Student: The target is a response regulator receiver protein from Desulfonatronospira: MTTSQVLFISTEDHDEQVQNMLVDYGVQVTKISSMQELKEPETKGEYSIVFLDLDLPCVSNNSIYWLRKMTGQAWIIGLSSKRYHPELKESMRSDIFAVLGKPAHSRELQYCLHSLFDLQDG

The starting binder is an antibody Fv: VH: EVQLVESGGGLMRPGGSLKLSCAASGFTFSDYDMSWVRQTPEKRLEWVAYISDDGEDIYYADTEKGRFTISRDNAKNTLYLQLSSLKIEDTAMYYCVRILEAVRLLEYWGQGTSVTVSS VL: DIKMTQSPSSMYASLGERVTFTCKASQDISGHVSWFQQRPGKSPKTLIYRAQFKHDGVPSRFSGSGSGQDYSLTISSLEYEDMGVYFCLQDYDEPYTFGGGTKLELK

Structure prediction before any mutation:
Amino acid sequence: MTTSQVLFISTEDHDEQVQNMLVDYGVQVTKISSMQELKEPETKGEYSIVFLDLDLPCVSNNSIYWLRKMTGQAWIIGLSSKRYHPELKESMRSDIFAVLGKPAHSRELQYCLHSLFDLQDG
Amino acid sequence: EVQLVESGGGLMRPGGSLKLSCAASGFTFSDYDMSWVRQTPEKRLEWVAYISDDGEDIYYADTEKGRFTISRDNAKNTLYLQLSSLKIEDTAMYYCVRILEAVRLLEYWGQGTSVTVSS
Amino acid sequence: DIKMTQSPSSMYASLGERVTFTCKASQDISGHVSWFQQRPGKSPKTLIYRAQFKHDGVPSRFSGSGSGQDYSLTISSLEYEDMGVYFCLQDYDEPYTFGGGTKLELK
């Protein structure tokens, strides 16, 4: 089996809860602070899942579209302090699988991870 | 065990009013968005209303022209639907539904409460 | 409003057969489709969301597929407990709308 690669794009440490849950899935986890770091050889590649902090200033429909292309069509899970993202409407319809709060509700996070990893194993 | 129990349905004449209740147990009610979905005698399913976990964001499907009001009391673990100015077309089984907000999933459905509007 | 069309309104199948339900949207809905099963006398039960993801506890014989305007739910090998009515729902744009349903009956 190939090891699934998970990417975090965040400037904060609020993602520790998510990383702790990922231990049970046997995945490789990479954390970067900006999408620009995906151009570097050590982070470049295909990812199964991207956790993207939607509160980051560079987040837009265009940058999310680019992110999916650069990561090999990874499933994007947004992390957000806000309930509504009208400026991201295209991304919500086409590129973002789910949006979780900060901190993530454990039941929702577990549900998302179970769904995505079940699909990969199927 | 997650339970959603609807009540308050009954037989009504056009123009009447009813308040439906949904008692929730087995989970932390205030963590979940909730919805009402109805099923007509013709078996069509219609989304009626949606309310966020804190009650601040509310959506109504066809506006229902202001005749329906969704609300919740998180201290009582209860979801409500106020039906006013009832019409024969409002005859349906009304279901309370727990929502998994991150993916907008209709996760659990109650057993329903029946509303019949006839002259 | 986005219209979800399910045809036929009923179908017959034998135990062990592969059964496919279809749902057509009046516009592209980018995979924002859920599927529900309603067994006789019971409340609806969620099977599939986002076109392809199984809800927890749904048997492996159920799968969802499709894109654009055209979506399908498949039962790979029909079992007796699968009798009932199957509905699709779009949550792409408000108001969220259900299809009219397809009733599955045993031959």

Where do they meet?

Tutor: At a hydrophobic patch around the target's Phe97, Tyr111 and Leu116, bordered by Arg83, Arg93, Arg107 and Glu108. H: and L: mark the binder's heavy and light chains, each numbered sequentially; target residues have no prefix. All structures and outcomes here are computed, not measured.

Student: Does H:Asp57→Met with H:Ala102→Lys bind more tightly than the start?

Tutor: No, predicted binding is much weaker. H:Asp57 had a salt bridge to Arg83, while H:Ala102, in CDR-H3, made backbone hydrogen bonds to Val99 and Glu108. Lysine may not fit there, but the mutant has no reliable pose to examine.

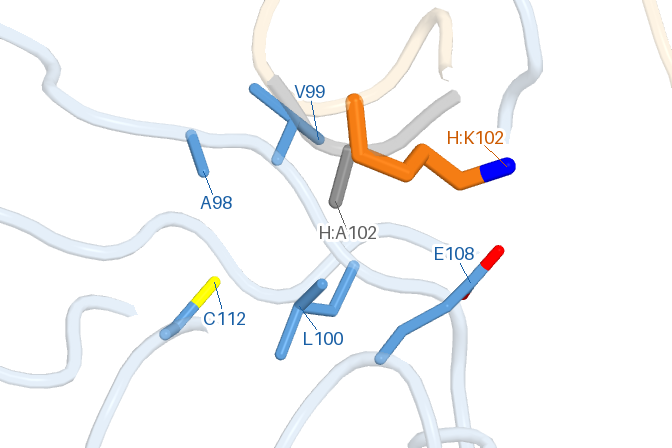
H:Ala102→Lys near Val99 and Glu108, with the old side chain gray, the new one orange and target residues blue. Each close-up shows one of several predicted models, with close polar atoms joined by dashes; the description keeps to bonds found in a majority of the models.

Student: Does H:Leu100→Phe with L:Phe53→Tyr hold on as well?

Tutor: No, far less well in the prediction. H:Phe100 adds packing against Arg107, but L:Tyr53, in CDR-L2, loses phenylalanine's contacts with Trp75 and Ser115. Its hydroxyl may suit that greasy patch poorly.

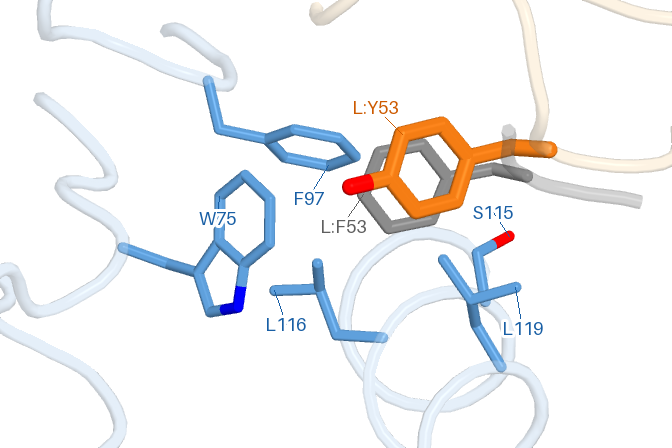
L:Phe53→Tyr with Trp75, Phe97 and Leu116.

Student: Is binding better with H:Tyr32→Phe and L:Phe53→Tyr?

Tutor: It is predicted to be worse. H:Phe32 rests against Arg107, which tyrosine only grazed, but L:Tyr53 loses the same contacts again. That makes it the suspect, though it never appears alone.

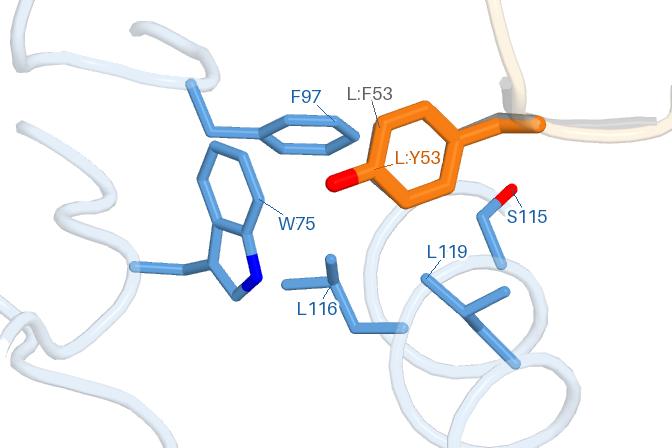
L:Phe53→Tyr with Trp75, Ser115 and Leu119.

Student: Do H:Asp57→Gly and H:Ala102→Ile tighten binding?

Tutor: No, modelled binding is weaker. Glycine gives up Arg83 and Tyr84. H:Ile102 touches Leu100 and Glu108 but loses alanine's backbone hydrogen bonds, perhaps because its bulk holds the loop away.

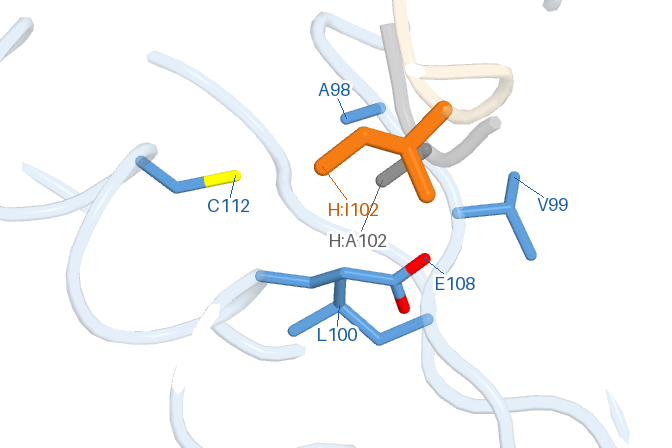
H:Ala102→Ile with Val99, Leu100 and Glu108.

Student: Does the hold survive H:Ala102→Ser with L:Asp93→Leu?

Tutor: The predicted hold is poorer. Serine keeps the backbone bonds and adds a hydrogen bond to Glu108, while leucine replaces a salt bridge to Arg93 with packing. The lost charge pair may outweigh that gain.

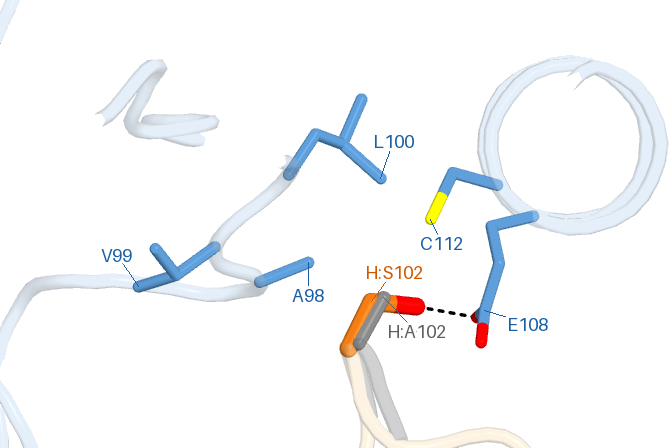
H:Ala102→Ser with Val99 and Glu108.

Student: Is binding better after H:Ser52→Ala, L:Arg50→Ile and L:Asp93→Tyr?

Tutor: It is computed to be far worse, with no dependable pose. H:Ser52 only brushed Arg83, but L:Arg50 hydrogen-bonded to Phe97's backbone and L:Asp93 paired with Arg93. Their replacements cannot reproduce those bonds, a plausible cause.

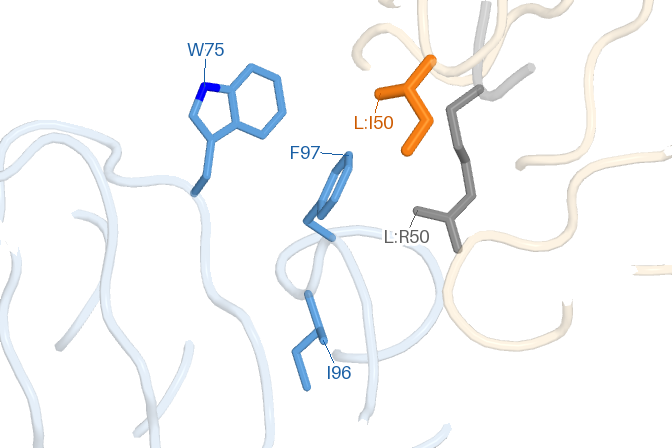
L:Arg50→Ile with Trp75, Ile96 and Phe97.

Student: Does the H:Asp33→Ser, L:Tyr49→Arg mutant bind more tightly?

Tutor: No, predicted binding is essentially unchanged. Serine loses a salt bridge to Arg83, but H:Asp53 forms one, perhaps compensating. At framework position L:49, arginine still lies against Tyr111 and hydrogen-bonds to Phe97's backbone instead of Ser115.

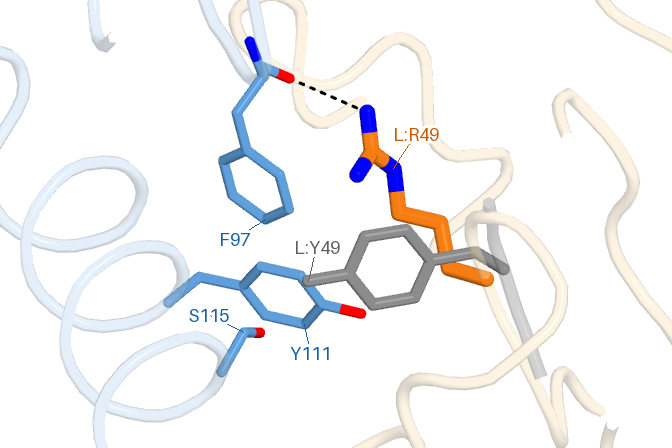
L:Tyr49→Arg with Phe97, Tyr111 and Ser115.

Student: With H:Glu107→Ser, L:Tyr49→Pro and L:Arg50→Lys, does it hold on as well?

Tutor: No, the predicted hold is far weaker, and no pose is trustworthy. Serine cannot replace the salt bridge to Arg107, proline may distort the backbone beside Tyr111, and lysine may miss arginine's bond to Phe97. These effects cannot be separated.

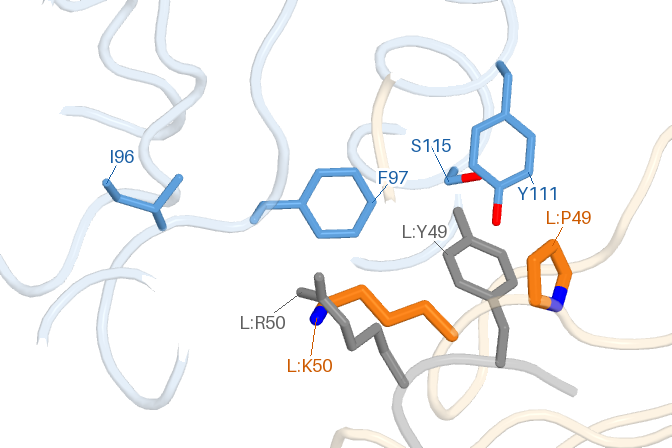
L:Tyr49→Pro and L:Arg50→Lys with Phe97, Tyr111 and Ser115.

Student: Is H:Ala102→Gly with L:Phe53→Ile better, or not?

Tutor: Worse, by prediction. Glycine keeps the backbone bonds but stops packing on Glu108, and the smaller isoleucine no longer reaches Trp75 or Leu116. Either loss could matter.

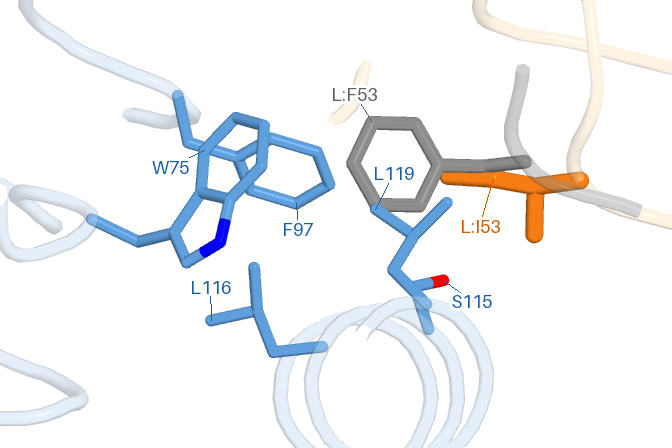
L:Phe53→Ile with Trp75, Phe97 and Leu116.

Student: Does H:Asp57→His with H:Glu101→Phe bind more tightly?

Tutor: Yes, it is predicted to, and becomes the best design so far. H:Glu101 sat close to Glu108, another negative charge. Phenylalanine removes that likely repulsion, keeps the backbone bond and packs on Arg83. H:His57 still touches Tyr84, while H:Asp53 takes over its salt bridge to Arg83.

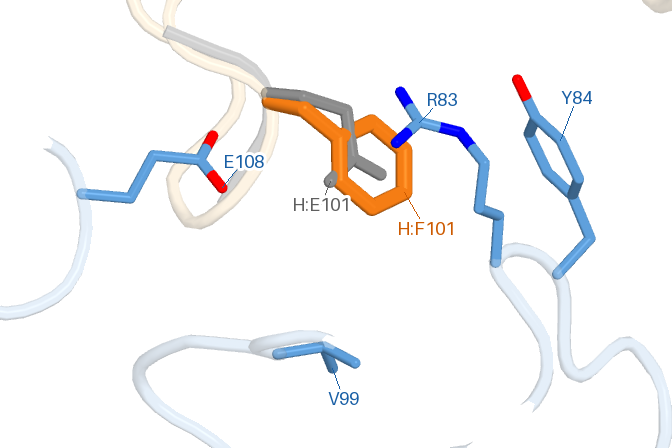
H:Glu101→Phe with Arg83, Tyr84 and Glu108.

Student: Adding L:Tyr49→His and L:Asp56→Met, does it hold on as well?

Tutor: Yes, even better in the prediction, so both carry forward. Histidine packs on and hydrogen-bonds to Tyr111, giving up Phe97 and Ser115. L:Asp56, which in this background pairs with Arg107 and touches Tyr111, becomes a methionine against His114. Which change helps is unclear.

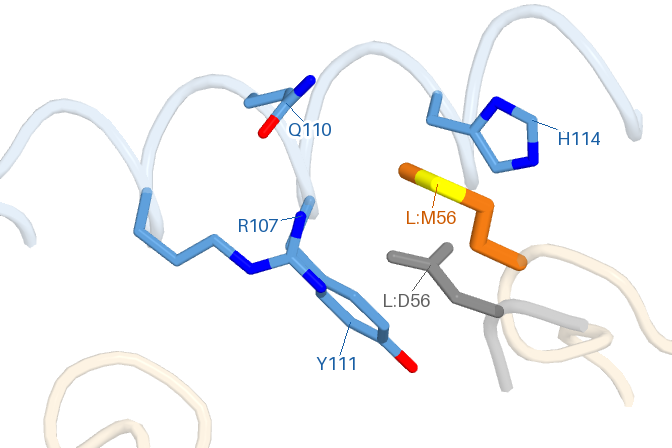
L:Asp56→Met with Arg107, Tyr111 and His114.

Student: Do H:Ser52→Ile, H:His57→Arg and H:Leu100→Val improve on the best design so far?

Tutor: No, computed binding is worse. Isoleucine gains packing on Arg83, but H:Arg57 loses it, possibly through charge repulsion. The shorter valine keeps Glu108 and Tyr111 but falls short of Arg107.

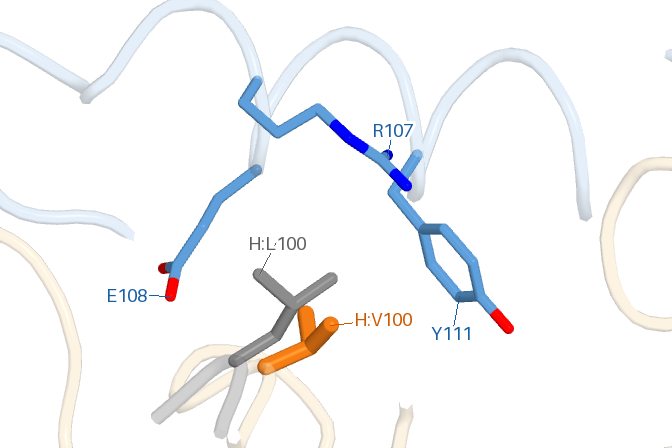
H:Leu100→Val with Arg107, Glu108 and Tyr111.

Student: Is binding tighter with H:Asp31→Gln, L:Phe53→Ile and L:Met56→Val?

Tutor: No, it is predicted to stay about level. Glutamine keeps the backbone bond to His105, valine loses His114, and isoleucine again misses Trp75 and Leu116. The contacts don't explain why those losses are tolerated, but isoleucine need not be what hurt earlier.

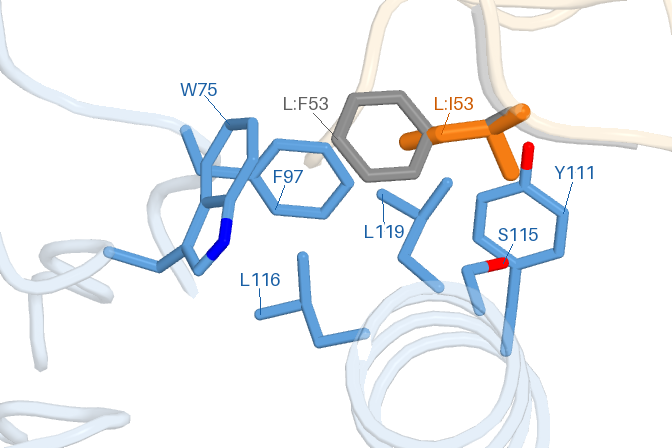
L:Phe53→Ile with Phe97, Ser115 and Leu119.

Student: Does H:Asp31→Arg with H:Leu105→Gly hold on as well?

Tutor: No, less well as modelled. Arginine trades the backbone bond to His105 for packing, and glycine loses leucine's contact with Tyr111. Uncovering that ring and loosening CDR-H3 could both be costly.

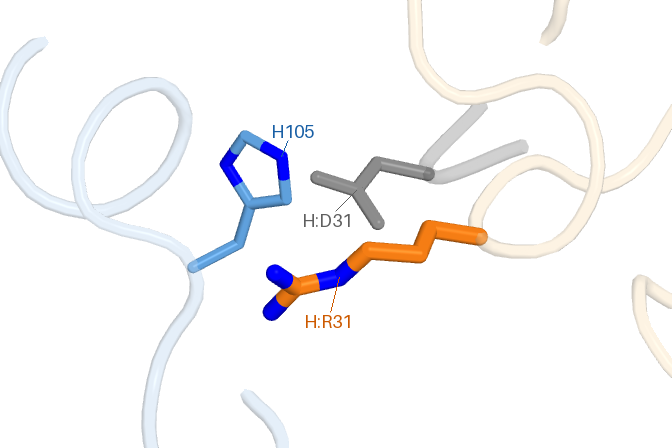
H:Asp31→Arg with His105.

Student: Is binding better after H:Asp53→Asn and L:His49→Tyr?

Tutor: Not better; the prediction is about the same. Asparagine, like aspartate here, only skims Arg83. Tyrosine recovers Phe97 and Ser115 and still packs on Tyr111, suggesting that either ring serves.

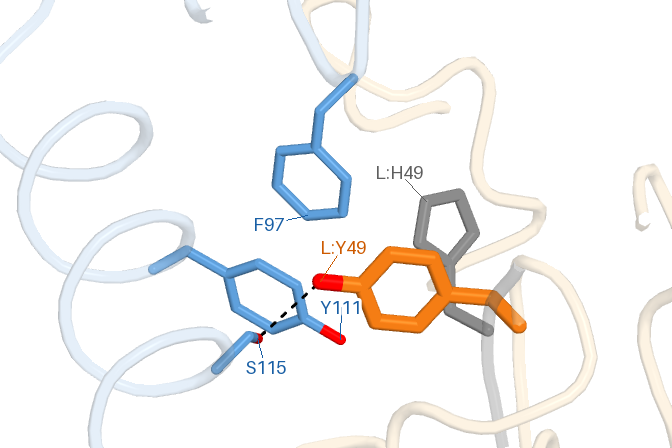
L:His49→Tyr with Phe97, Tyr111 and Ser115.

Student: Do L:His55→Tyr, L:Asp91→His and L:Tyr92→Glu make it bind more tightly?

Tutor: Yes, predicted binding is tighter, making this the best design so far. L:Tyr55 keeps the packing on Tyr111 and adds a hydrogen bond to Arg107. L:Glu92 adds a salt bridge to Arg93 where tyrosine only packed, and L:Asp28 joins it as L:Asp93 lets go. Position L:91 has no lasting contact either way. Better partners for the arginines may explain the gain.

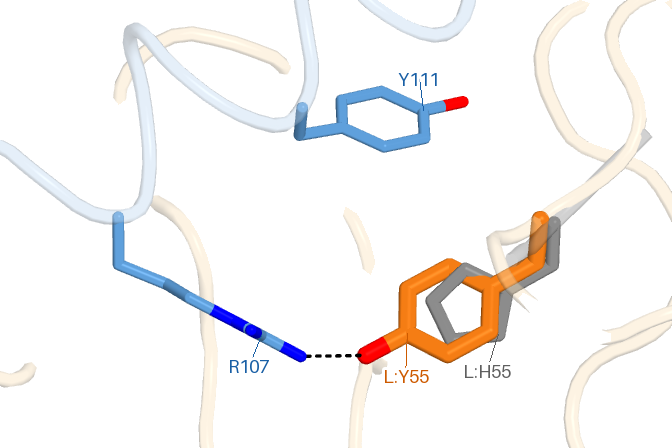
L:His55→Tyr with Arg107 and Tyr111.

Student: Does it hold on as well with H:Asp31→Ser, H:Tyr32→Glu and H:Glu107→Phe?

Tutor: No, the predicted hold is weaker. Serine still hydrogen-bonds to His105. H:Glu32 swaps packing on His105 and Arg107 for a salt bridge to Arg107, while H:Phe107 trades its bridge for packing. L:Tyr55 also loses its bond to Arg107, so the placement of these partners seems to matter.

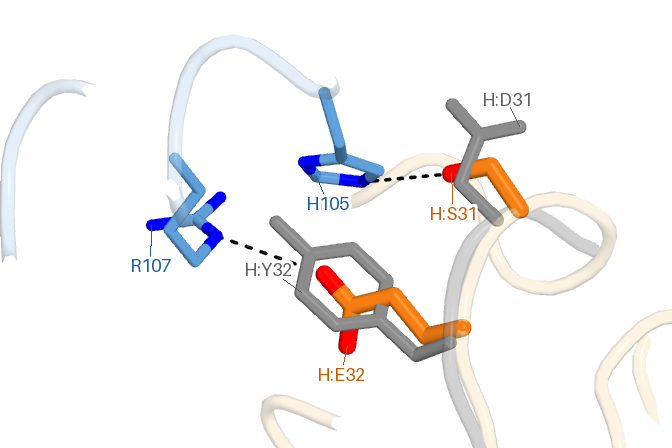
H:Tyr32→Glu and H:Asp31→Ser with His105 and Arg107.

Student: Which design is best overall?

Tutor: The one carrying H:Asp57→His, H:Glu101→Phe, L:Tyr49→His, L:His55→Tyr, L:Asp56→Met, L:Asp91→His and L:Tyr92→Glu. It is predicted to bind far better than the start, with a confidently modelled interface: VH: EVQLVESGGGLMRPGGSLKLSCAASGFTFSDYDMSWVRQTPEKRLEWVAYISDDGEHIYYADTEKGRFTISRDNAKNTLYLQLSSLKIEDTAMYYCVRILFAVRLLEYWGQGTSVTVSS VL: DIKMTQSPSSMYASLGERVTFTCKASQDISGHVSWFQQRPGKSPKTLIHRAQFKYMGVPSRFSGSGSGQDYSLTISSLEYEDMGVYFCLQHEDEPYTFGGGTKLELK

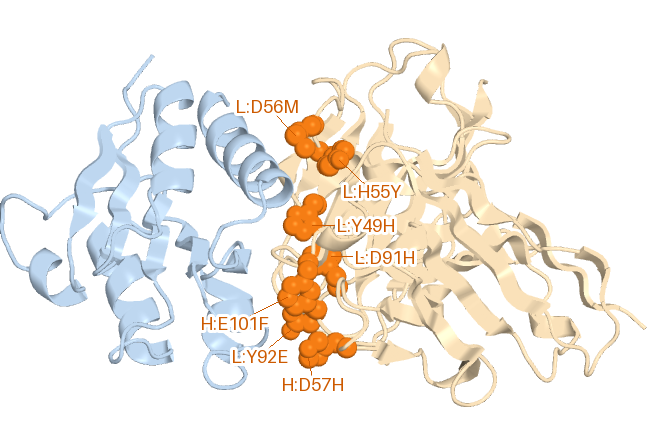
The final complex, with the target pale blue, the binder pale orange and side chains that differ from the start as orange spheres.

Student: What does this target want from a binder?

Tutor: The predictions favor hydrophobic cover for the patch around Phe97 and Tyr111: phenylalanine at L:53, with isoleucine tolerated in one setting, plus H:Leu100, H:Val103, H:Leu105 and rings at L:49 and L:55. They favor alanine at H:102, whose backbone bonds to Val99 and Glu108, and arginine at L:50, which bonds to the target's backbone.

Around the edge, they favor H:Glu107 and L:Tyr55 for Arg107, acids at L:28 and L:92 for Arg93, and H:Asp33 with rings at H:57 and H:101 for Arg83, though H:Asp33 appears replaceable.

Because mutations came in groups, the warnings are inferences. The predictions discourage an acid beside Glu108, bulk at H:102, tyrosine at L:53, shrinking H:Leu100 or H:Leu105, replacing L:Arg50, and removing a salt bridge with nothing to take its place.